Changing a nanobody against a Microbacterium SDR-like Ig domain-containing protein

Target, an SDR-like Ig domain-containing protein from an unclassified Microbacterium, possibly a single domain of it: MVGVTSITGPTPGGQLTVGDVATLKGTWDATAANPQPGEAFTIGLPAQFDFPEAITFPLWGVDDNGDPISYGTCITDPATSVATCTLSDAVAGRIDISGTWEFDIEAVEATELKAVEFDLNGAKVPRCGPAPVSRSRGRRRW

Starting binder, a nanobody numbered sequentially along its chain: QVQLVESGGGLVQVGGSLRLSCVVSGSVSSYYNIGWYRQAPGKRREMVADISYSGTTLYAGSVKGRFTISRDNAKKTSYLQMNNVKPEDTGVYYCRLYSRGDYWGQGTQVTVSS

The two are predicted to dock like this:
Amino acid sequence: MVGVTSITGPTPGGQLTVGDVATLKGTWDATAANPQPGEAFTIGLPAQFDFPEAITFPLWGVDDNGDPISYGTCITDPATSVATCTLSDAVAGRIDISGTWEFDIEAVEATELKAVEFDLNGAKVPRCGPAPVSRSRGRRRW
Amino acid sequence: QVQLVESGGGLVQVGGSLRLSCVVSGSVSSYYNIGWYRQAPGKRREMVADISYSGTTLYAGSVKGRFTISRDNAKKTSYLQMNNVKPEDTGVYYCRLYSRGDYWGQGTQVTVSS
């Protein structure tokens, strides 16, 4: 199970406009699955967002003591607007594992939609705001 | 090329405080995450703290409440404030940069003495 929990722009609670960088946060939960090393899940961004650039970072979760542990590696890809998180050997023989993920994303296209659609491991999931809006400036002449 | 240089290590008494710095230089993007790791003699390198570009922090249970990770993006620097240090905090501390690549510093020695 992969889910989005928040999109937070430069101003908490504020609007996003094209050019803003926001933090996209979410969850992953393999409790009902039998996760295997080398399996992966993906996060596809809607057209309104892209990754500012490629990064690689740990897929954080918690161990039996509640301490942070890496269960894999995430890679973002601006060319495809997809992040891929691949499970490591740390998941072998474990059940009931879960964690969180976060990525910086850039607003690249405005929308009037109240929700934008993320592709969470192949499932299209609408996420209510903040979605990027058109930048409104005072008109010079009209 | 990306370089990471740790500093601030040294000898500190049990219960004392020490502040480590990691300066990032070279052709690095603006969007990177930073981790601090440590390695005691005869042990594997372990995560101590992590801070995302947006400032979200994560701590190993053994240091939570005693250590604070921070960053100054304008100076391309991360800090690890170590308070109430214990003998088990002795080791070489490394910073790690998560960006287009995965980069490590050379390490700085911390020795906690009684």

Nothing here rests on measurement, as every structure and every effect is a prediction.

Design 1. Problem: What happens when the starting binder, the first parent sequence, receives L58->P/Y98->D in CDR2 and CDR3?
Solution: The pair is predicted to be strongly deleterious and is dropped. In the parent, L58 rests against target W60 and P68, and Y98 against target F57 and P58. No reliable binding pose emerges for the variant. Proline may distort the backbone, and aspartate puts a charge beside nonpolar rings, but their effects cannot be separated.

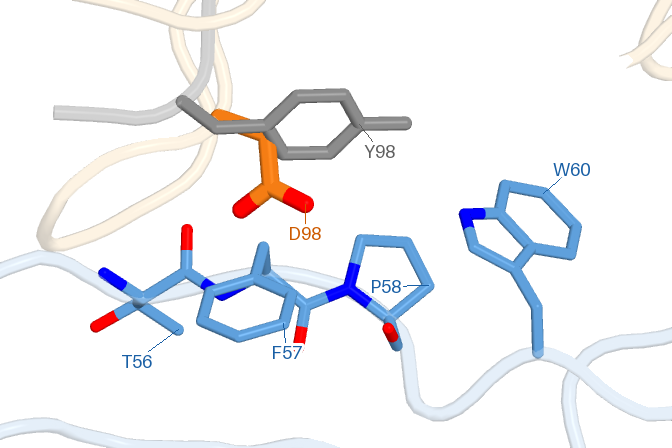
Y98->D is overlaid on the parent's pose near target T56, F57, P58 and W60, with the old side chain gray, the new one orange and target residues blue. Each close-up shows one of several predicted models, with close polar atoms joined by dashes; only those that persist from model to model count as bonds in the text.

Design 2. Problem: How does S99->D/R100->Y in CDR3 fare?
Solution: The prediction is strongly deleterious, so the parent sequence stays. Binder S99 makes a backbone-to-backbone hydrogen bond with target T56, and R100 forms a salt bridge with target E53. The variant cannot be placed with confidence. Removing a positive charge and adding a negative one plausibly suits this acidic neighborhood poorly.

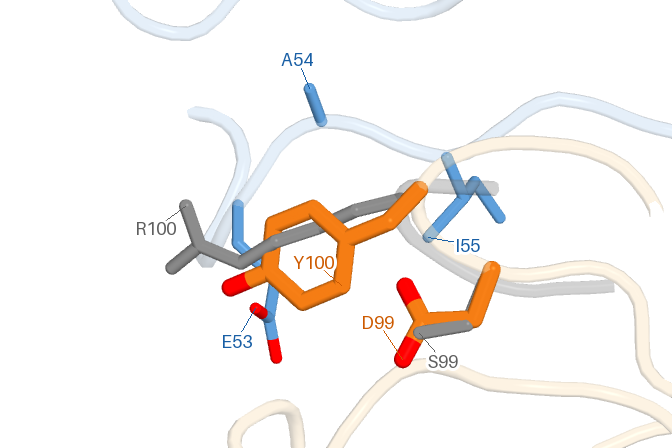
S99->D/R100->Y is overlaid on the parent's pose beside target E53, A54 and I55.

Design 3. Problem: What is the effect of S29->Y/N33->G, both in CDR1?
Solution: These changes are predicted to be deleterious and are not kept. Binder S29 hydrogen-bonds to target E53, while N33 only grazes target F57. The variant's pose is uncertain. Tyrosine may be too long to reproduce the serine's bond, or glycine may loosen the loop.

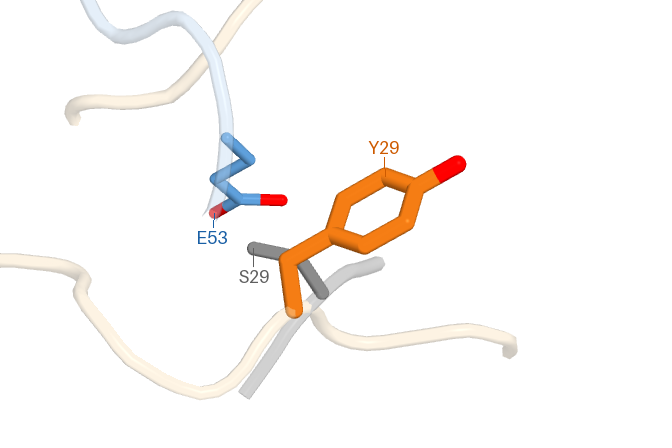
S29->Y is shown with target E53.

Design 4. Problem: What follows from Y31->D/L58->A in CDR1 and CDR2?
Solution: A strongly deleterious effect is predicted, and the parent stands. Binder Y31 lies against target V21, P52 and E53, and L58 against target W60 and P68. No dependable pose remains. Both changes remove packing surface, and the aspartate may also repel target E53.

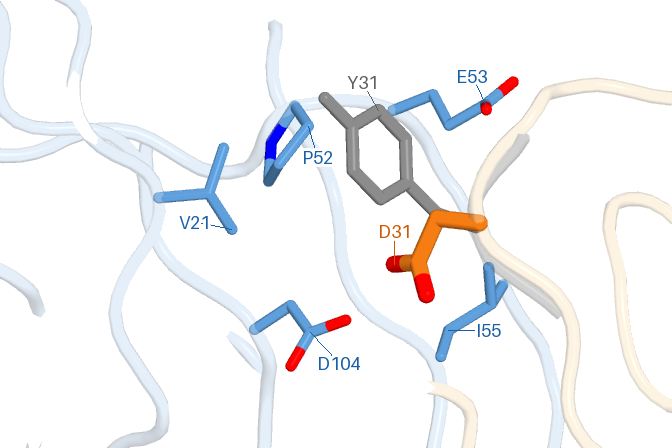
Y31->D is overlaid on the parent's pose among target V21, P52, E53, I55 and D104.

Design 5. Problem: What does the single CDR2 change L58->Y do?
Solution: It is predicted to be neutral and is not adopted. Tyrosine covers target W60 and P68, as leucine does. Binder K64 gains a salt bridge with target D67, and Y98 reaches target T56. However, binder Y31 leaves target V21, and S52 loses its hydrogen bond to target E102. The gains and losses appear to cancel.

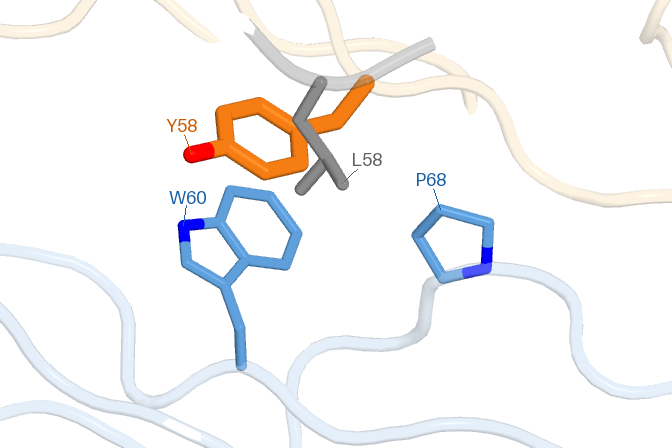
L58->Y is shown with target W60 and P68.

Design 6. Problem: How does L58->Y/R100->Q, in CDR2 and CDR3, compare with the parent?
Solution: The combination is predicted to be beneficial and becomes the parent sequence. Binder Y58 keeps the packing against target W60 and P68 and adds a hydrogen bond to target E102. Q100 replaces the salt bridge to target E53 with a hydrogen bond. Binder N33, M47 and Y98 gain contact with target P58, P68 and T56, respectively. Since L58->Y alone is neutral, glutamine seems to help in this setting, perhaps by letting the binder settle differently.

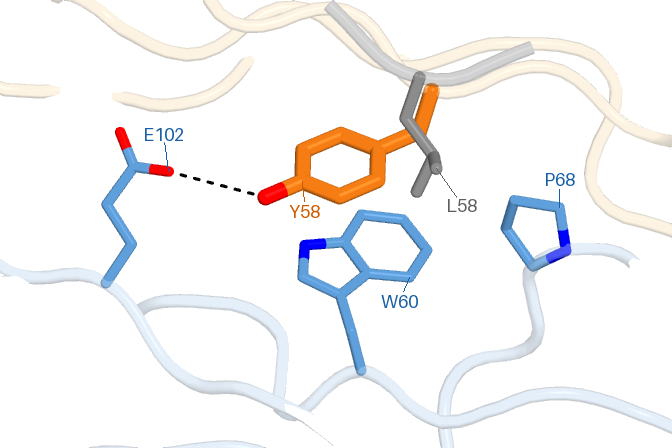
L58->Y is shown with target W60, P68 and E102.

Design 7. Problem: What comes of D50->I/Y98->W in CDR2 and CDR3?
Solution: This design is set aside, as the changes are predicted to be strongly deleterious. In the parent, D50 touches target W60, and Y98 spans target T56, F57 and P58. The variant has no trustworthy pose. Tryptophan could crowd that strand, or branched isoleucine could fit poorly against target W60.

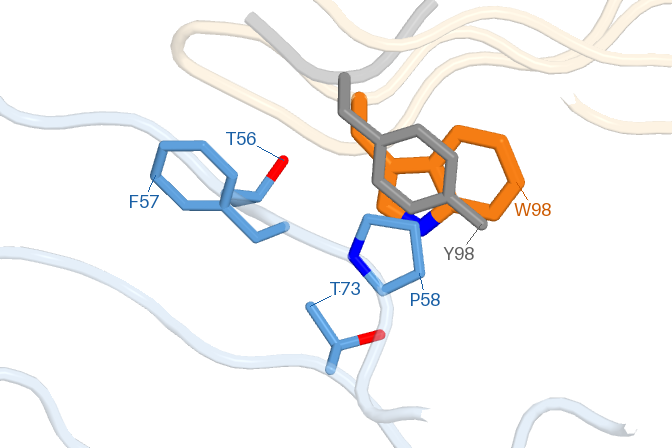
Y98->W is shown with target T56, F57, P58 and T73.

Design 8. Problem: What is the result of Y58->F in CDR2?
Solution: The change is predicted to be strongly deleterious, so Y58 stays. Phenylalanine retains the ring that meets target W60 and P68 but lacks the hydroxyl that bonds to target E102, and the pose becomes uncertain. That bond probably matters in this parent. It is not a universal requirement, because the starting binder manages with leucine.

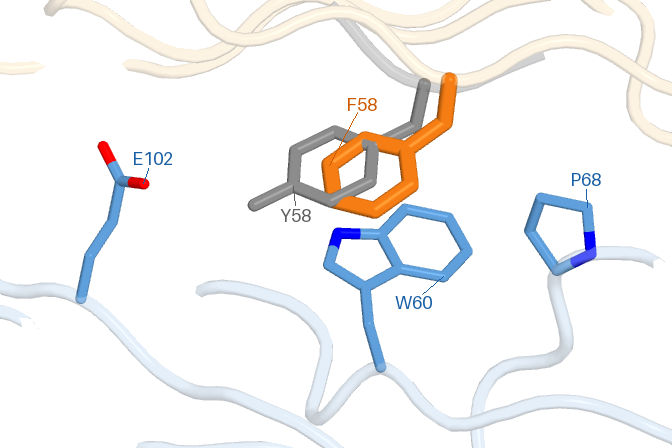
Y58->F is shown with target W60, P68 and E102.

Design 9. Problem: How do the CDR2 changes D50->I/Y58->V perform?
Solution: Together they are predicted to be strongly deleterious, and neither is retained. Both original side chains lie against target W60, with Y58 also reaching target P68 and E102. The variant finds no reliable pose. Valine is short and cannot supply the tyrosine's hydrogen bond, though isoleucine may share the blame.

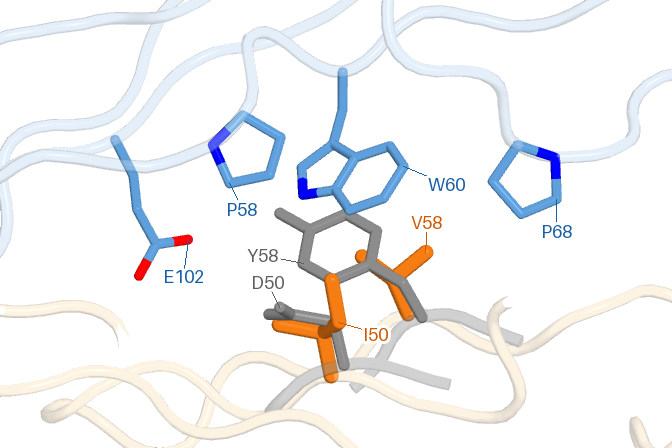
D50->I/Y58->V is shown with target P58, W60, P68 and E102.

Design 10. Problem: What does Y98->T do in CDR3?
Solution: It is predicted to be deleterious, leaving the parent unchanged. Threonine still touches target T56 and hydrogen-bonds to its backbone, but gives up target F57 and P58. Binder Y31 and N33 lose contact with target V21 and P58, respectively, while Y53 gains target D104. The new bond apparently cannot repay the lost nonpolar packing.

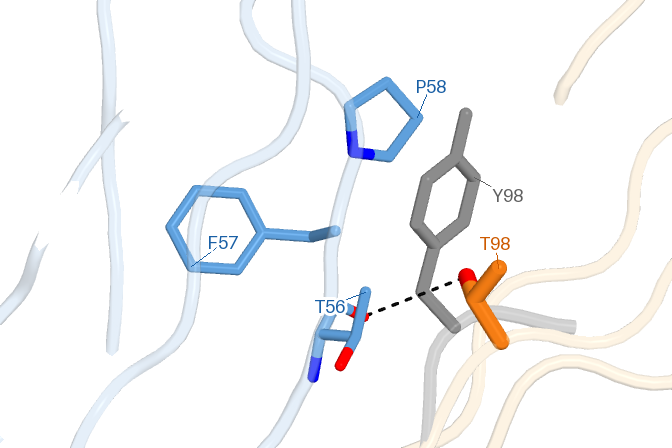
Y98->T is shown with target T56, F57 and P58.

Design 11. Problem: What is the effect of Y53->A in CDR2?
Solution: A beneficial effect is predicted, and this becomes the parent sequence. The tyrosine only brushes target D104, and alanine makes no lasting contact. Elsewhere, binder K64 gains a salt bridge with target D67. Removing a bulky, little-used ring may let the binder sit better, although the local contacts do not explain the gain.

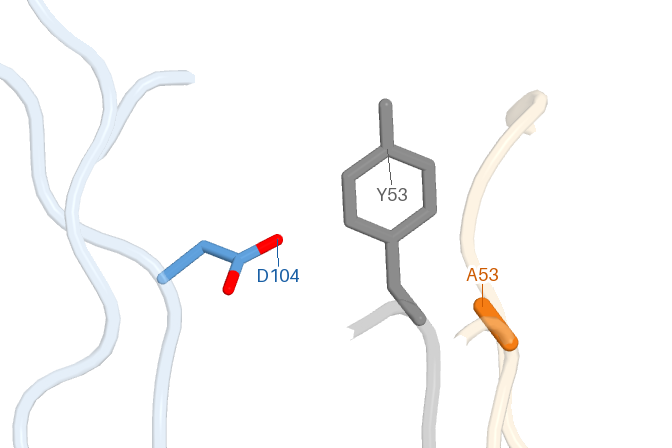
Y53->A is shown with target D104.

Design 12. Problem: What happens with Y59->I/Y98->L in CDR2 and CDR3?
Solution: The pair is predicted to be strongly beneficial and is carried forward as the parent. Binder residue 59 only skims target D67 and P68, before and after. L98 keeps target T56 and P58 but drops the tyrosine's contacts with target F57 and T73. Binder S54 now packs against target T23, and binder T56 hydrogen-bonds to target K25, while S99 and G101 lose some hydrogen bonding to target T56. Compact leucine may allow a better overall fit, but neither change is tested alone.

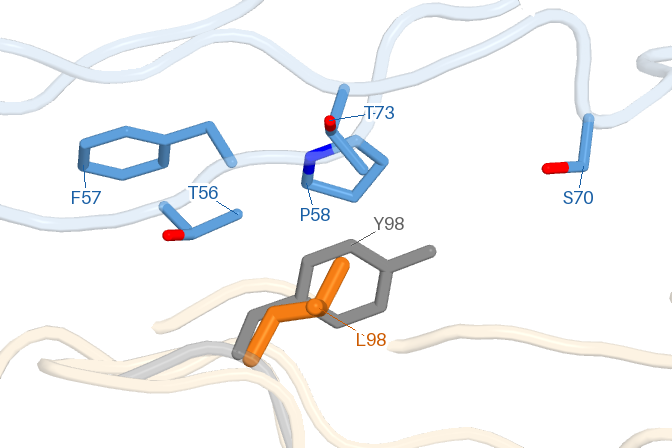
Y98->L is shown with target T56, F57, P58, S70 and T73.

Design 13. Problem: How does L98->M in CDR3 fare?
Solution: Methionine is predicted to be strongly deleterious, and leucine remains. The longer side chain keeps target T56 and P58 and adds target F57 and T73. Wider contact therefore need not mean a better design. The contacts leave the loss unexplained, though leucine's branched, less flexible shape may fit better.

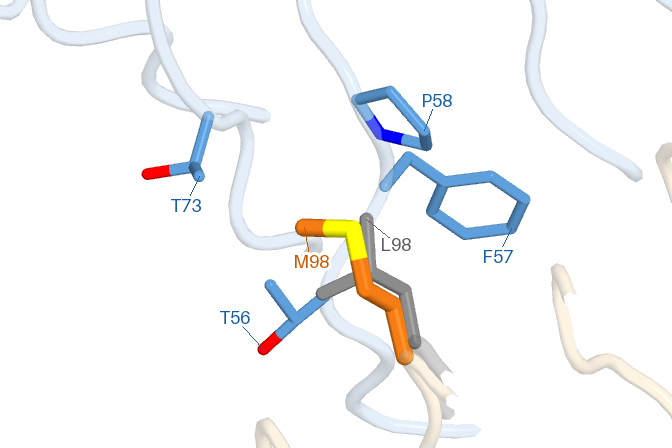
L98->M is shown with target T56, F57, P58 and T73.

Design 14. Problem: What follows from N33->W/L98->S in CDR1 and CDR3?
Solution: The predicted effect is strongly deleterious, and both changes are discarded. Binder N33 touches only target P58, whereas W33 also reaches target F57, W60 and E102. S98 trades target T56 and P58 for F57, and binder D50 gains a hydrogen bond to target W60. However, binder Y37, M47 and T56 lose their links to target S70, P68 and K25, respectively. Moving bulk between the loops may unseat the binder.

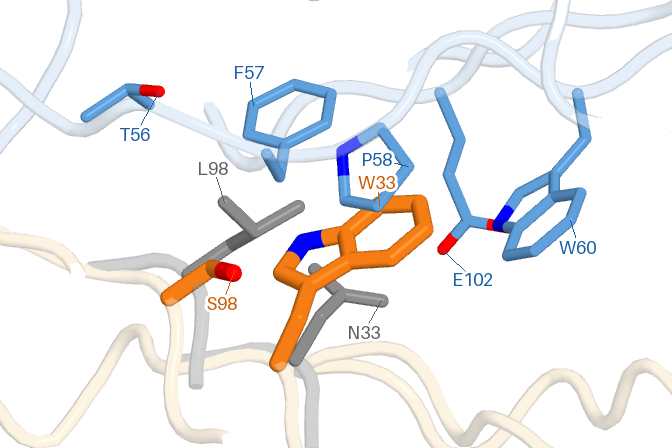
N33->W/L98->S is shown with target T56, F57, P58, W60 and E102.

Design 15. Problem: What comes of S29->N/S52->H in CDR1 and CDR2?
Solution: The parent is kept, since this pair is predicted to be strongly deleterious. Binder S29 and S52 hydrogen-bond to target E53 and E102, respectively, and neither replacement holds a steady contact. Binder Y31 also leaves target P52, E53 and D104. Hydrogen bonds gained from binder R96 to target T73 and from S99 to target T56 do not compensate. Small hydroxyl side chains seem better suited to these glutamates.

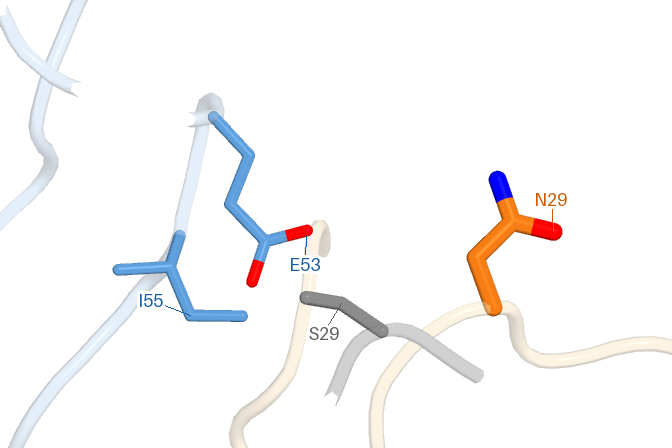
S29->N is shown with target E53 and I55.

Design 16. Problem: How does L98->Y/S99->D in CDR3 compare with the parent?
Solution: It is predicted to be strongly deleterious and is not taken up. Binder L98 rests on target T56 and P58, and the S99 backbone pairs with target T56. The variant cannot be confidently positioned. Earlier parents tolerate Y98, and design 2 also loses its pose with D99, so aspartate is a suspect, though never isolated.

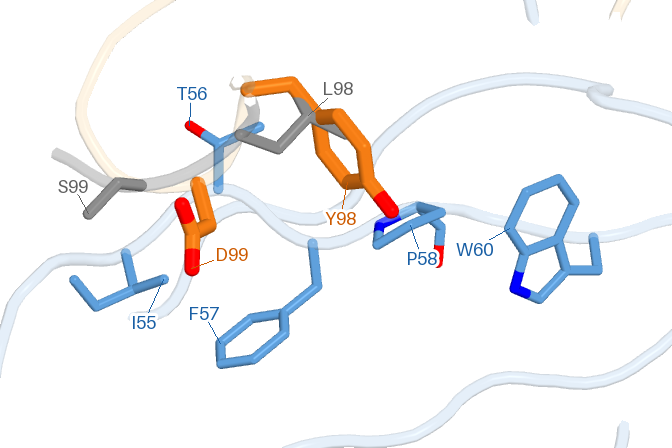
L98->Y/S99->D is overlaid on the parent's pose near target I55, T56, F57, P58 and W60.

Design 17. Problem: What is the result of S29->R/Q100->W in CDR1 and CDR3?
Solution: A strongly deleterious result is predicted, and the parent stays. R29 turns the serine's hydrogen bond with target E53 into a salt bridge. Q100 packs against target I55 in this parent, whereas W100 only grazes target A54 and I55. Binder Y31 loses target P52 and E53, and Y37 loses target S70. The larger side chains may displace neighboring contacts that are worth more than the charge pair.

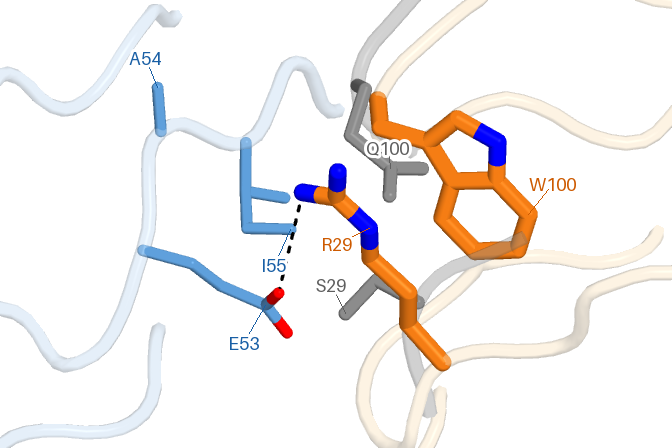
S29->R/Q100->W is shown with target E53, A54 and I55.

The best sequence overall is design 12, which carries Y53->A/L58->Y/Y59->I/Y98->L/R100->Q relative to the start. It is predicted to be far better than the starting binder, with a confidently modelled interface.

Final binder: QVQLVESGGGLVQVGGSLRLSCVVSGSVSSYYNIGWYRQAPGKRREMVADISASGTTYIAGSVKGRFTISRDNAKKTSYLQMNNVKPEDTGVYYCRLLSQGDYWGQGTQVTVSS

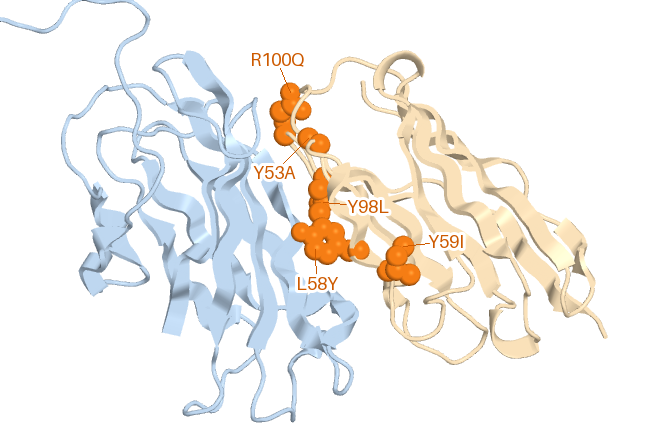
The final complex has the target in pale blue, the binder in pale orange and the side chains that differ from the start as orange spheres.

Against this target, the predictions favor nonpolar packing along the strand from target I55 to W60, together with hydrogen bonds to the glutamates E53 and E102. On the binder, tyrosine at 58 covers target W60 and P68 and bonds to target E102, with M47 and D50 packing alongside. Leucine at 98 suits target T56 and P58, while S99 pairs with the target backbone and Q100 rests on target I55. Binder Y31 covers target P52, E53, I55 and D104. Small hydroxyl side chains at binder 29, 52, 54 and 56 serve the glutamates, K64 pairs with target D67, and alanine is preferred to tyrosine at 53.

The predictions disfavor phenylalanine in place of binder Y58, and threonine or methionine at 98. With less certainty, because the changes come in pairs, they also disfavor aspartate at 31, 98 or 99, isoleucine at 50, larger residues at 29 or 52, and tryptophan at 33, 98 or 100. An extra contact or salt bridge is no assurance of a predicted gain.